Side-chain edits to a minibinder against an Enterobacterales DUF2913 protein

The site on this DUF2913 domain-containing protein from Enterobacterales poses a problem of mixed chemistry. Aromatic and aliphatic side chains on a helix lie among charged residues, polar loops and exposed backbone groups. A binder must cover the nonpolar surface while offering partners to the polar groups it takes out of water. All structures and outcomes here are computed from models of the interface, not measured.

Target sequence: MLDKTESVTTENTTSALSHLAFCALAALGLARQDGMAGTQYAENLFLIRWLATAQKQKRFPKSVAVDINWLLERGRKHGAAGKLRQHLDSLWRSCSGNLAAQSDLFRLTYASETLKDQGWDNYVMDAHEWKSGVTLTPSLNNGFYVEKTALNAAFTQDGRHLHPVPFRIIGDTVAFIRVMTEYGLNARLVDSTPDHHTVALEPAKHCSLPNR

Starting binder, 69 residues: MTANQYINKMLRLKLFIRSPGSERQPEEKREAIRELKATAEEMVAAGFADELEELLSYFPKMREEMKKA

Predicted starting complex, target first:
């Protein structure tokens, strides 16, 4: 019954495929909110550029490299007729199954795991640690830090984002904002001190995949 | 609870599990892992085993954490 060794390989590929599809569709959604990618041809060009960049940067596991190549070849050869968005929608649905409704909390959790996989440190502080700043001592690693009560209060039981959540960032703050934005979250640099940058994760009225 | 409410409860618990290099309250981490496992068991008992397996496919580290508990 439990097929752990074989399941682990299949589950990693399925998870990586869902991750790829979600990120591409989220990026497209953000581009459309900014008035970009409004025609089928502009959408195809956007997705080609996004996929090519992701490939060059090696943002995704080798297990999905074949799929990225397939999508790129299809978009480049067939243009809008290659139906890249529709293929990504299909891939996301087939790899997501019954989790088709991805909450803001799901997106934050996935983005957080992505950063940790890239070697980022993270720590959920209590109120005393947050006020004292002790855990924000400079380190060799990129890091993102959040206060426990603020994080817990910011999301509904259904995972909807209600209240701004300040994150303190040590290191590559631009990369932190990029990852959060690619997952459809609204991240904004709001303050800088000698020790860290503060990035607020804010509820977005229009910052989600093509839905309201 | 609905399947979606179980899923988001597990996501919330996953976010509170601190990284190993920053642990100052290991009992708080162990309690979060115990609650994660208990929530997964409740989810299966409620008939949402398929939904749980799909969630764990997105978060393989969550599966690993529950095995250690």
């Amino acid at each position: 019954m439990l097929d752990k060794t074989e399941s682990v390989t299949t589950e990693n590929t399925t998870s990586a495929l869902s991750h790829l599809a979600f990120c591409a569709l989220a990026a497209l959604g953000l581009a459309r909110q900014d008035g970009m990618a409004g025609t089928q041809y502009a959408e195809n060009l956007f997705l080609i550029r996004w996929l090519a960049t992701a490939q060059k940067q090696k943002r995704f596991p080798k297990s999905v490299a074949v799929d990225i190549n397939w999508l790129l070849e299809r978009g480049r050869k067939h243009g809008a007729a290659g139906k890249l968005r529709q293929h990504l929608d299909s891939l996301w649905r087939s790899c997501s199954g019954n989790l088709a409704a991805q909450s803001d909390l799901f997106r934050l959790t996935y983005a957080s795991e992505t950063l940790k996989d890239q070697g980022w440190d993270n720590y959920v502080m209590d109120a005393h640690e947050w006020k004292s700043g002790v855990t924000l001592t400079p380190s060799l690693n990129n890091g993102f830090y959040v206060e426990k009560t603020a994080l817990n209060a910011a999301f509904t039981q259904d995972g909807r984002h209600l209240h701004p959540v300040p994150f303190r960032i040590i290191g590559d703050t631009v990369a932190f904002i990029r990852v959060m934005t690619e997952y459809g979250l609204n991240a904004r640099l709001v303050d800088s001190t000698p020790d860290h940058h503060t990035v607020a994760l804010e509820p977005a009225k229009h910052c989600s995949l093509p839905n309201r | 609870m609905t399947a979606n409410q179980y899923i988001n409860k597990m996501l919330r618990l996953k976010l509170f599990i601190r990284s190993p290099g920053s642990e100052r309250q290991p009992e708080e981490k162990r309690e979060a892992i115990r609650e994660l496992k208990a929530t997964a068991e409740e989810m299966v008992a409620a008939g949402f085993a398929d939904e749980l397996e799909e969630l764990l496919s997105y978060f393989p580290k969550m599966r690993e954490e529950m095995k250690k508990a």

The starting binder approaches mainly with helix 1, helix 4 and the loop after helix 4. Every edit is to the binder, and each variant is built on and compared with the current lead, initially the starting design.

1. R18→E/Y58→H is a poorer predicted binder and is set aside. In helix 1, R18 only grazes the target, whereas E18 forms a salt bridge with target K116 but sits near the like charge of target E113. In helix 4, H58 keeps the tyrosine's packing on target F106 and Y110, adds target F22, and hydrogen-bonds to Y110 instead of target S18. Charge repulsion or the smaller, more polar ring could be responsible.

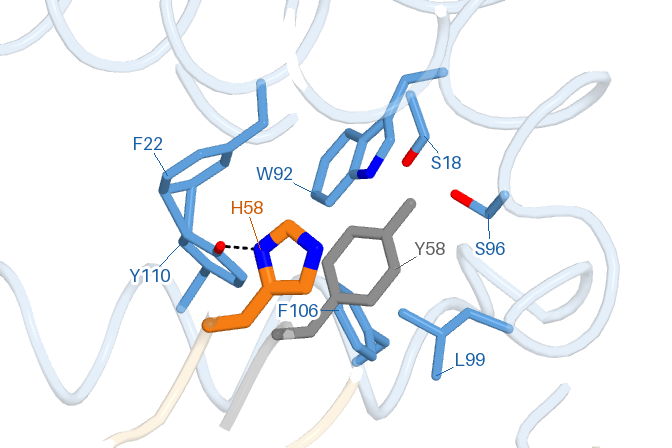
Y58→H beside target S18, F22, F106 and Y110, with the old side chain in gray, the new one in orange and target residues in blue. These views use one predicted model apiece and draw its polar contacts as dashes; the text follows the consensus of the predictions, so the two can differ.

2. R12→I/F59→S gives a far poorer predicted binder, with no reliable placement on the target. In the current lead, R12 of helix 1 hydrogen-bonds to the backbone of target N152, F155 and T156, which an isoleucine side chain cannot do. F59, in the loop after helix 4, lies against target F106, T109, Y110 and E113, a surface too broad for serine to cover. Either loss may be enough.

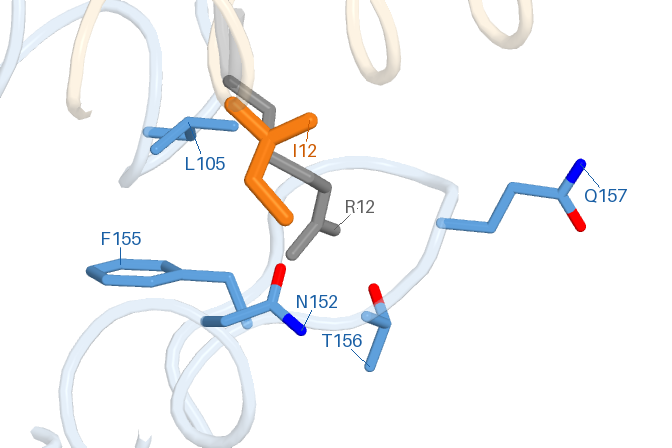
R12→I near target N152, F155 and T156, with the two designs superimposed.

3. S22→L/F59→Q is also a far poorer predicted binder, and its position on the target is uncertain. S22, in helix 2, only brushes target Y123, while glutamine replaces the well-packed F59 ring with a flexible polar group. The lost ring is the likelier cause, though the leucine may contribute.

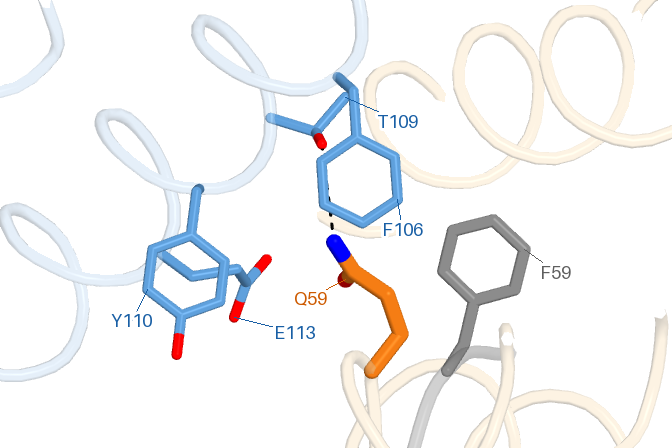
F59→Q among target F106, T109, Y110 and E113.

4. E51→V/E54→D leaves predicted binding about the same, so the current lead stands. In helix 4, E54 rests on target N98 and E51 hardly reaches it. Neither shorter replacement holds a steady contact, suggesting that the glutamates contribute little.

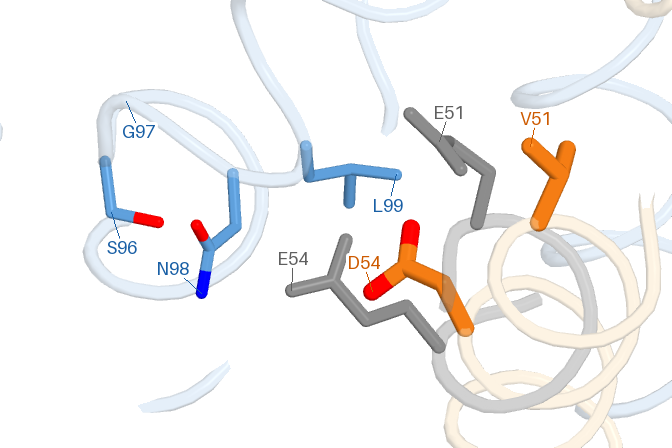
E51→V/E54→D near target S96, G97, N98 and L99.

5. K14→T/Y58→F yields a better predicted binder and becomes the current lead. K14, in helix 1, pairs with target E113 but lies close to positively charged target K116. T14 makes no lasting contact, and binder R18 takes over the E113 salt bridge while its backbone hydrogen-bonds to K116. F58 gives up the bond to target S18 and packs against target F22, F106 and Y110. The gain may reflect rearranged charges, nonpolar packing or both.

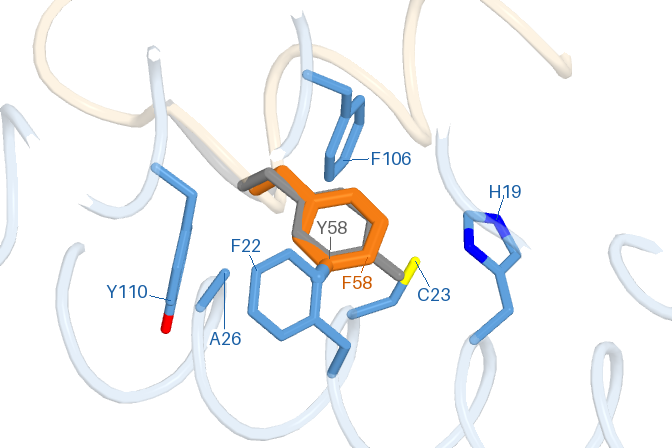
Y58→F beside target F22, F106 and Y110, with the two designs superimposed.

6. With E54→Y/F58→Y, the design is a better predicted binder, and both edits are carried forward. E54 has no steady partner in the current lead, whereas Y54 lays its ring against target F22 and F106. The restored Y58 leaves F22, stays on target F106 and Y110, and hydrogen-bonds to target Q102. Extra aromatic coverage plausibly helps, but the binder also shifts on the target, so neither edit can take sole credit.

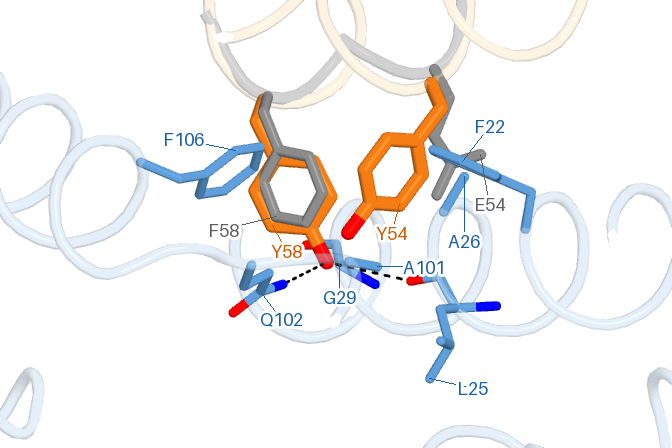
E54→Y/F58→Y near target F22, Q102 and F106, with the two designs superimposed.

7. L11→R/Y58→N produces a far poorer predicted binder for which no dependable pose emerges. L11, in helix 1, nestles against target L105, F106 and T109, where an arginine's charge would probably be hard to accommodate. Asparagine can hydrogen-bond but lacks the ring that Y58 presents to target F106 and Y110. Both edits put polar groups on a largely nonpolar patch.

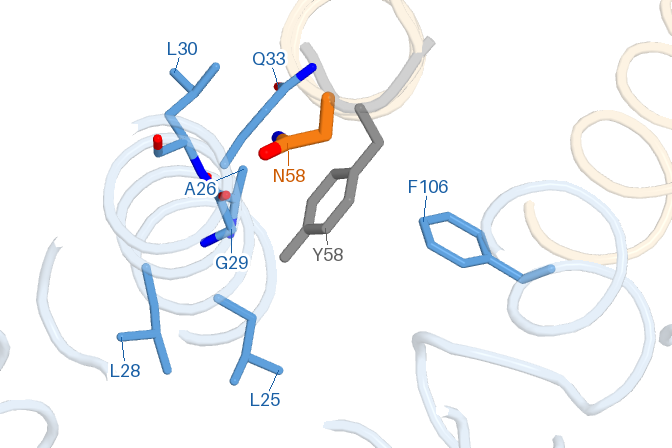
Y58→N near target L25, A26, G29 and F106, with the two designs superimposed.

8. F59→R/K61→I is a far poorer predicted binder, again without a trustworthy pose. K61, in helix 5, only skims target E113 in the current lead, so it has little contact to lose. Arginine at 59 could in principle pair with E113, but it is probably a poor substitute for a phenyl ring against target F106 and Y110.

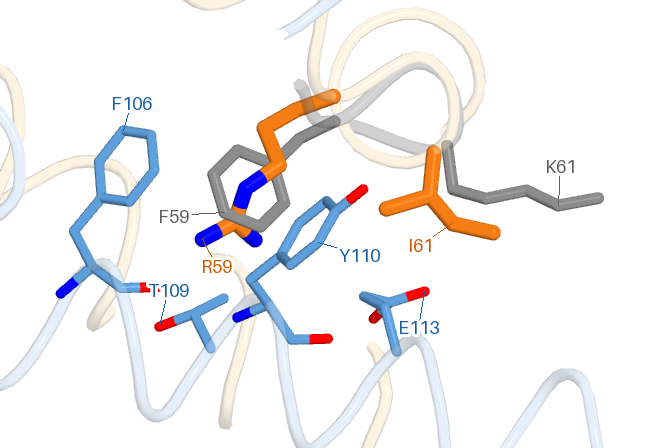
F59→R/K61→I by target F106, T109, Y110 and E113, with the two designs superimposed.

9. F59→L/K61→L makes a far poorer predicted binder. L59 still touches target T109 and Y110 but loses target F106 and E113, and binder Y54 also comes off F106. L61 rests on E113 with no charge to complement it. Hydrophobicity alone seems insufficient at 59, where the size and flatness of the ring may matter, although the edit at 61 clouds that reading.

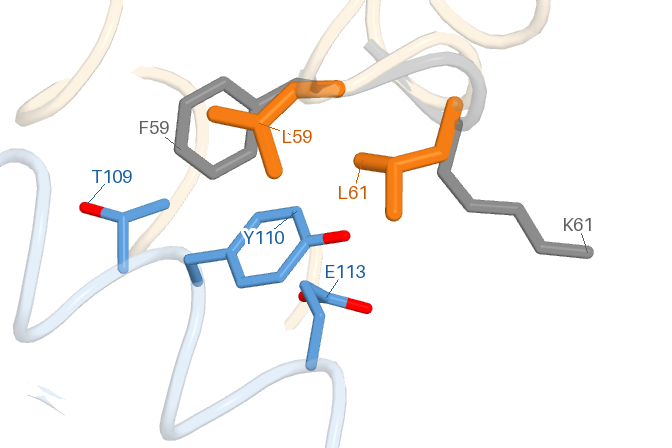
F59→L/K61→L against target T109, Y110 and E113, with the two designs superimposed.

10. P20→K is a better predicted binder and takes over as the current lead. P20, in helix 2, sits against the target strand at N122 and Y123. K20 packs against target D121 and Y123, forms a salt bridge with D121 and makes a backbone-to-backbone hydrogen bond with N122, while binder S19 loses its bond to the target V124 backbone. Proline has no amide hydrogen and restricts the chain, so replacing it may be what permits the new backbone pairing.

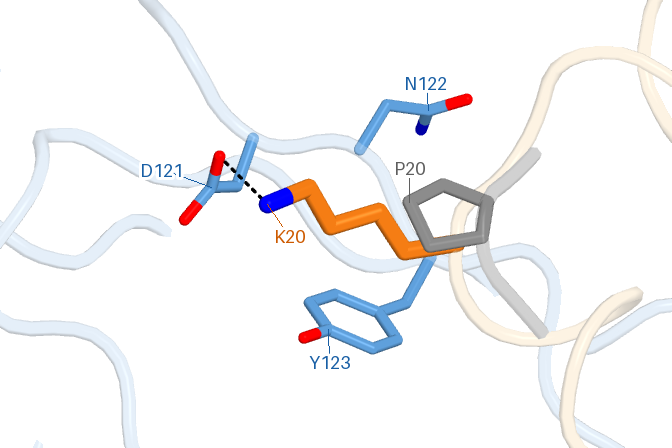
P20→K alongside target D121, N122 and Y123.

11. Q25→R/L55→F is neither a better nor a poorer predicted binder, and is not kept. Loop residue Q25 makes only glancing contact, whereas R25 hydrogen-bonds to the target V124 backbone, rests on target D126 and pairs with target E129, though near the like charge of target K148. In helix 4, F55 loses the contact that L55 makes with target F106. Gains and losses may cancel.

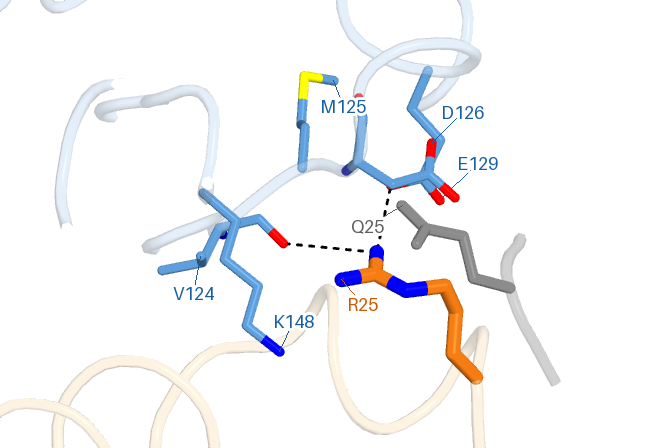
Q25→R near target V124, D126, E129 and K148.

12. N8→H/K20→R gives a poorer predicted binder and is dropped. In helix 1, H8 preserves the asparagine's hydrogen bonds to target S103 and the target D158 backbone, and touches more of the surrounding surface. R20 reproduces the contacts of K20. The edited residues' own contacts do not explain the decline, but binder R12 loses its packing on target F155 and binder Y54 leaves target F106, possibly because the bulkier histidine disturbs the fit.

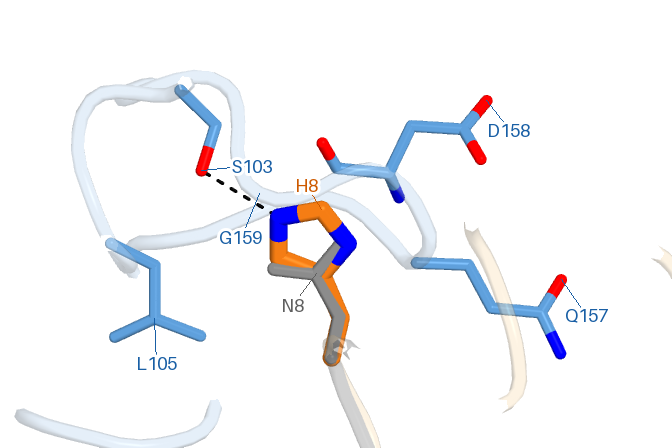
N8→H among target S103, L105, Q157, D158 and G159, with the two designs superimposed.

13. N8→F/E51→M is likewise a poorer predicted binder, leaving the current lead in place. F8 lies against target L105, D158 and G159 but cannot make the asparagine's side-chain hydrogen bonds. M51 reaches target T14, L17 and S94, where E51 has no steady contact. The binder shifts, and its R12 and Y54 again lose their packing on target F155 and F106, respectively. This repeat suggests that a ring fits badly at position 8, though the methionine may also drive the shift.

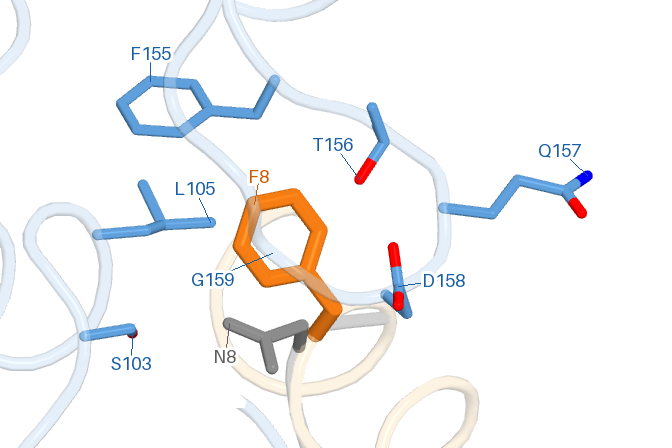
N8→F near target S103, L105, D158 and G159, with the two designs superimposed.

14. K20→E is an about equally good predicted binder and is not adopted. The salt bridge with target D121 gives way to a like-charge approach, yet the backbone bond to target N122 and the packing on target Y123 persist. Tolerance of a charge reversal implies that the benefit of P20→K owes more to the backbone than to the ion pair.

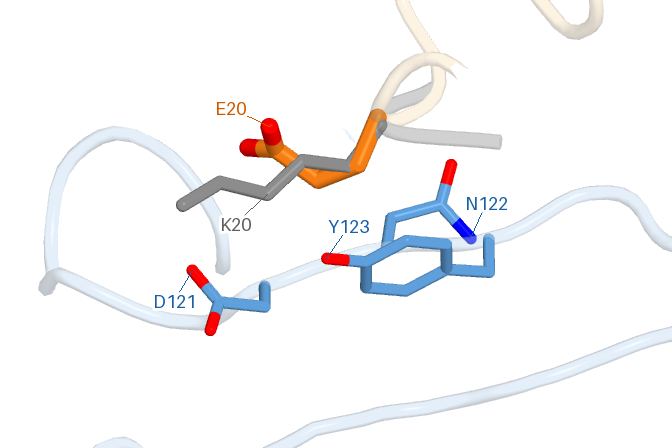
K20→E alongside target D121, N122 and Y123, with the two designs superimposed.

15. Y58→F leaves predicted binding essentially unchanged, and the tyrosine stays. Both rings pack against target F106 and Y110, and by this stage Y58 no longer bonds to target Q102. The hydroxyl appears dispensable here. This hints that K14→T drove the gain in variant 5, although the surrounding residues and pose have since changed.

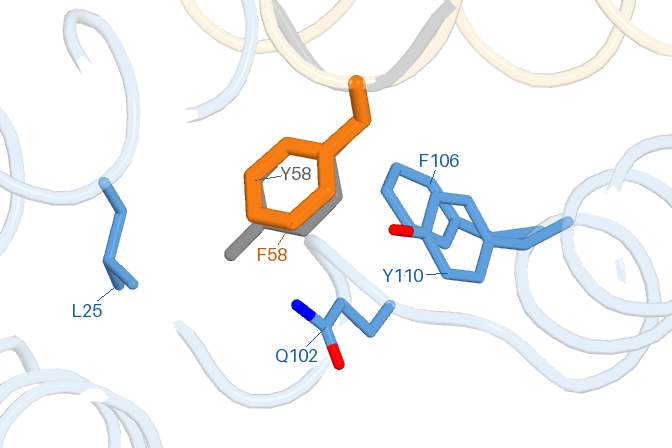
Y58→F beside target Q102, F106 and Y110, with the two designs superimposed.

16. L11→Q/R12→I results in a far poorer predicted binder and is discarded. Q11 keeps the leucine's contacts with target L105, F106 and T109 and adds a hydrogen bond to the F106 backbone. I12 touches target L105 and N152 but forfeits the arginine's bonds to the backbone of target N152, F155 and T156, and binder Y54 loses a hydrogen bond to target Q102. The missing arginine bonds are a likely cause, though a polar amide at 11 may add to the cost.

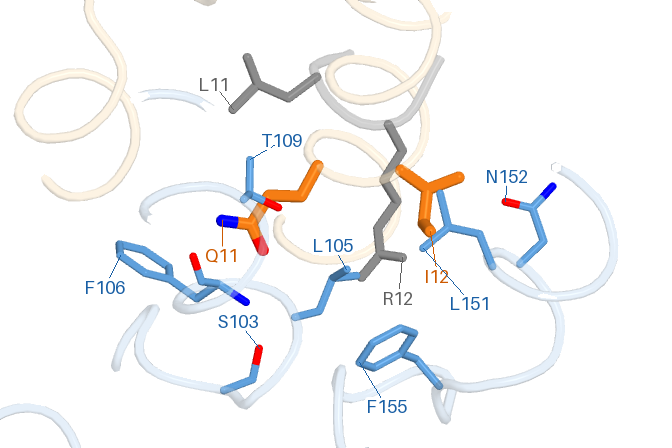
L11→Q/R12→I near target L105, F106, T109, N152 and F155, with the two designs superimposed.

The best design is variant 10, which differs from the start by K14→T/P20→K/E54→Y, position 58 having returned to tyrosine. It is a far better predicted binder than the starting design, and its interface is modelled with confidence.

Final binder: MTANQYINKMLRLTLFIRSKGSERQPEEKREAIRELKATAEEMVAAGFADELEYLLSYFPKMREEMKKA

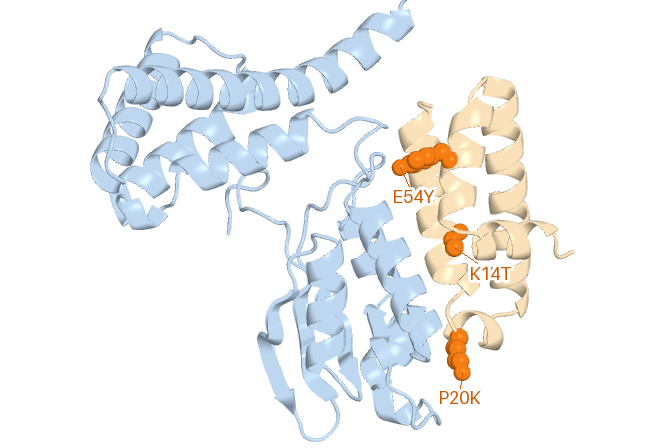
The whole final complex, with the target in pale blue, the binder in pale orange and side chains that differ from the start as orange spheres.

On this target, the predictions favor nonpolar coverage of the helix bearing L105, F106, T109 and Y110. The binder supplies it with leucine at 11, phenylalanine at 59, tyrosine or phenylalanine at 58, and tyrosine at 54. Beside that patch, the models favor a compact hydrogen-bonding asparagine at binder position 8 for target S103 and D158, and arginine at 12 for the backbone of target N152, F155 and T156. Binder position 20 appears to need a backbone able to pair with target N122, with either charge tolerated. A small neutral residue at 14, with binder R18 serving target E113, also seems suitable.

The predictions argue against proline at binder position 20, rings at 8, isoleucine at 12, polar residues at 11, and replacing the six-membered rings at 58 or 59. Apart from the proline, these cautions rest on paired edits, so individual blame remains an inference. Extra salt bridges at the rim do not reliably improve predicted binding, and the models favor keeping the aromatic packing and backbone hydrogen bonds intact.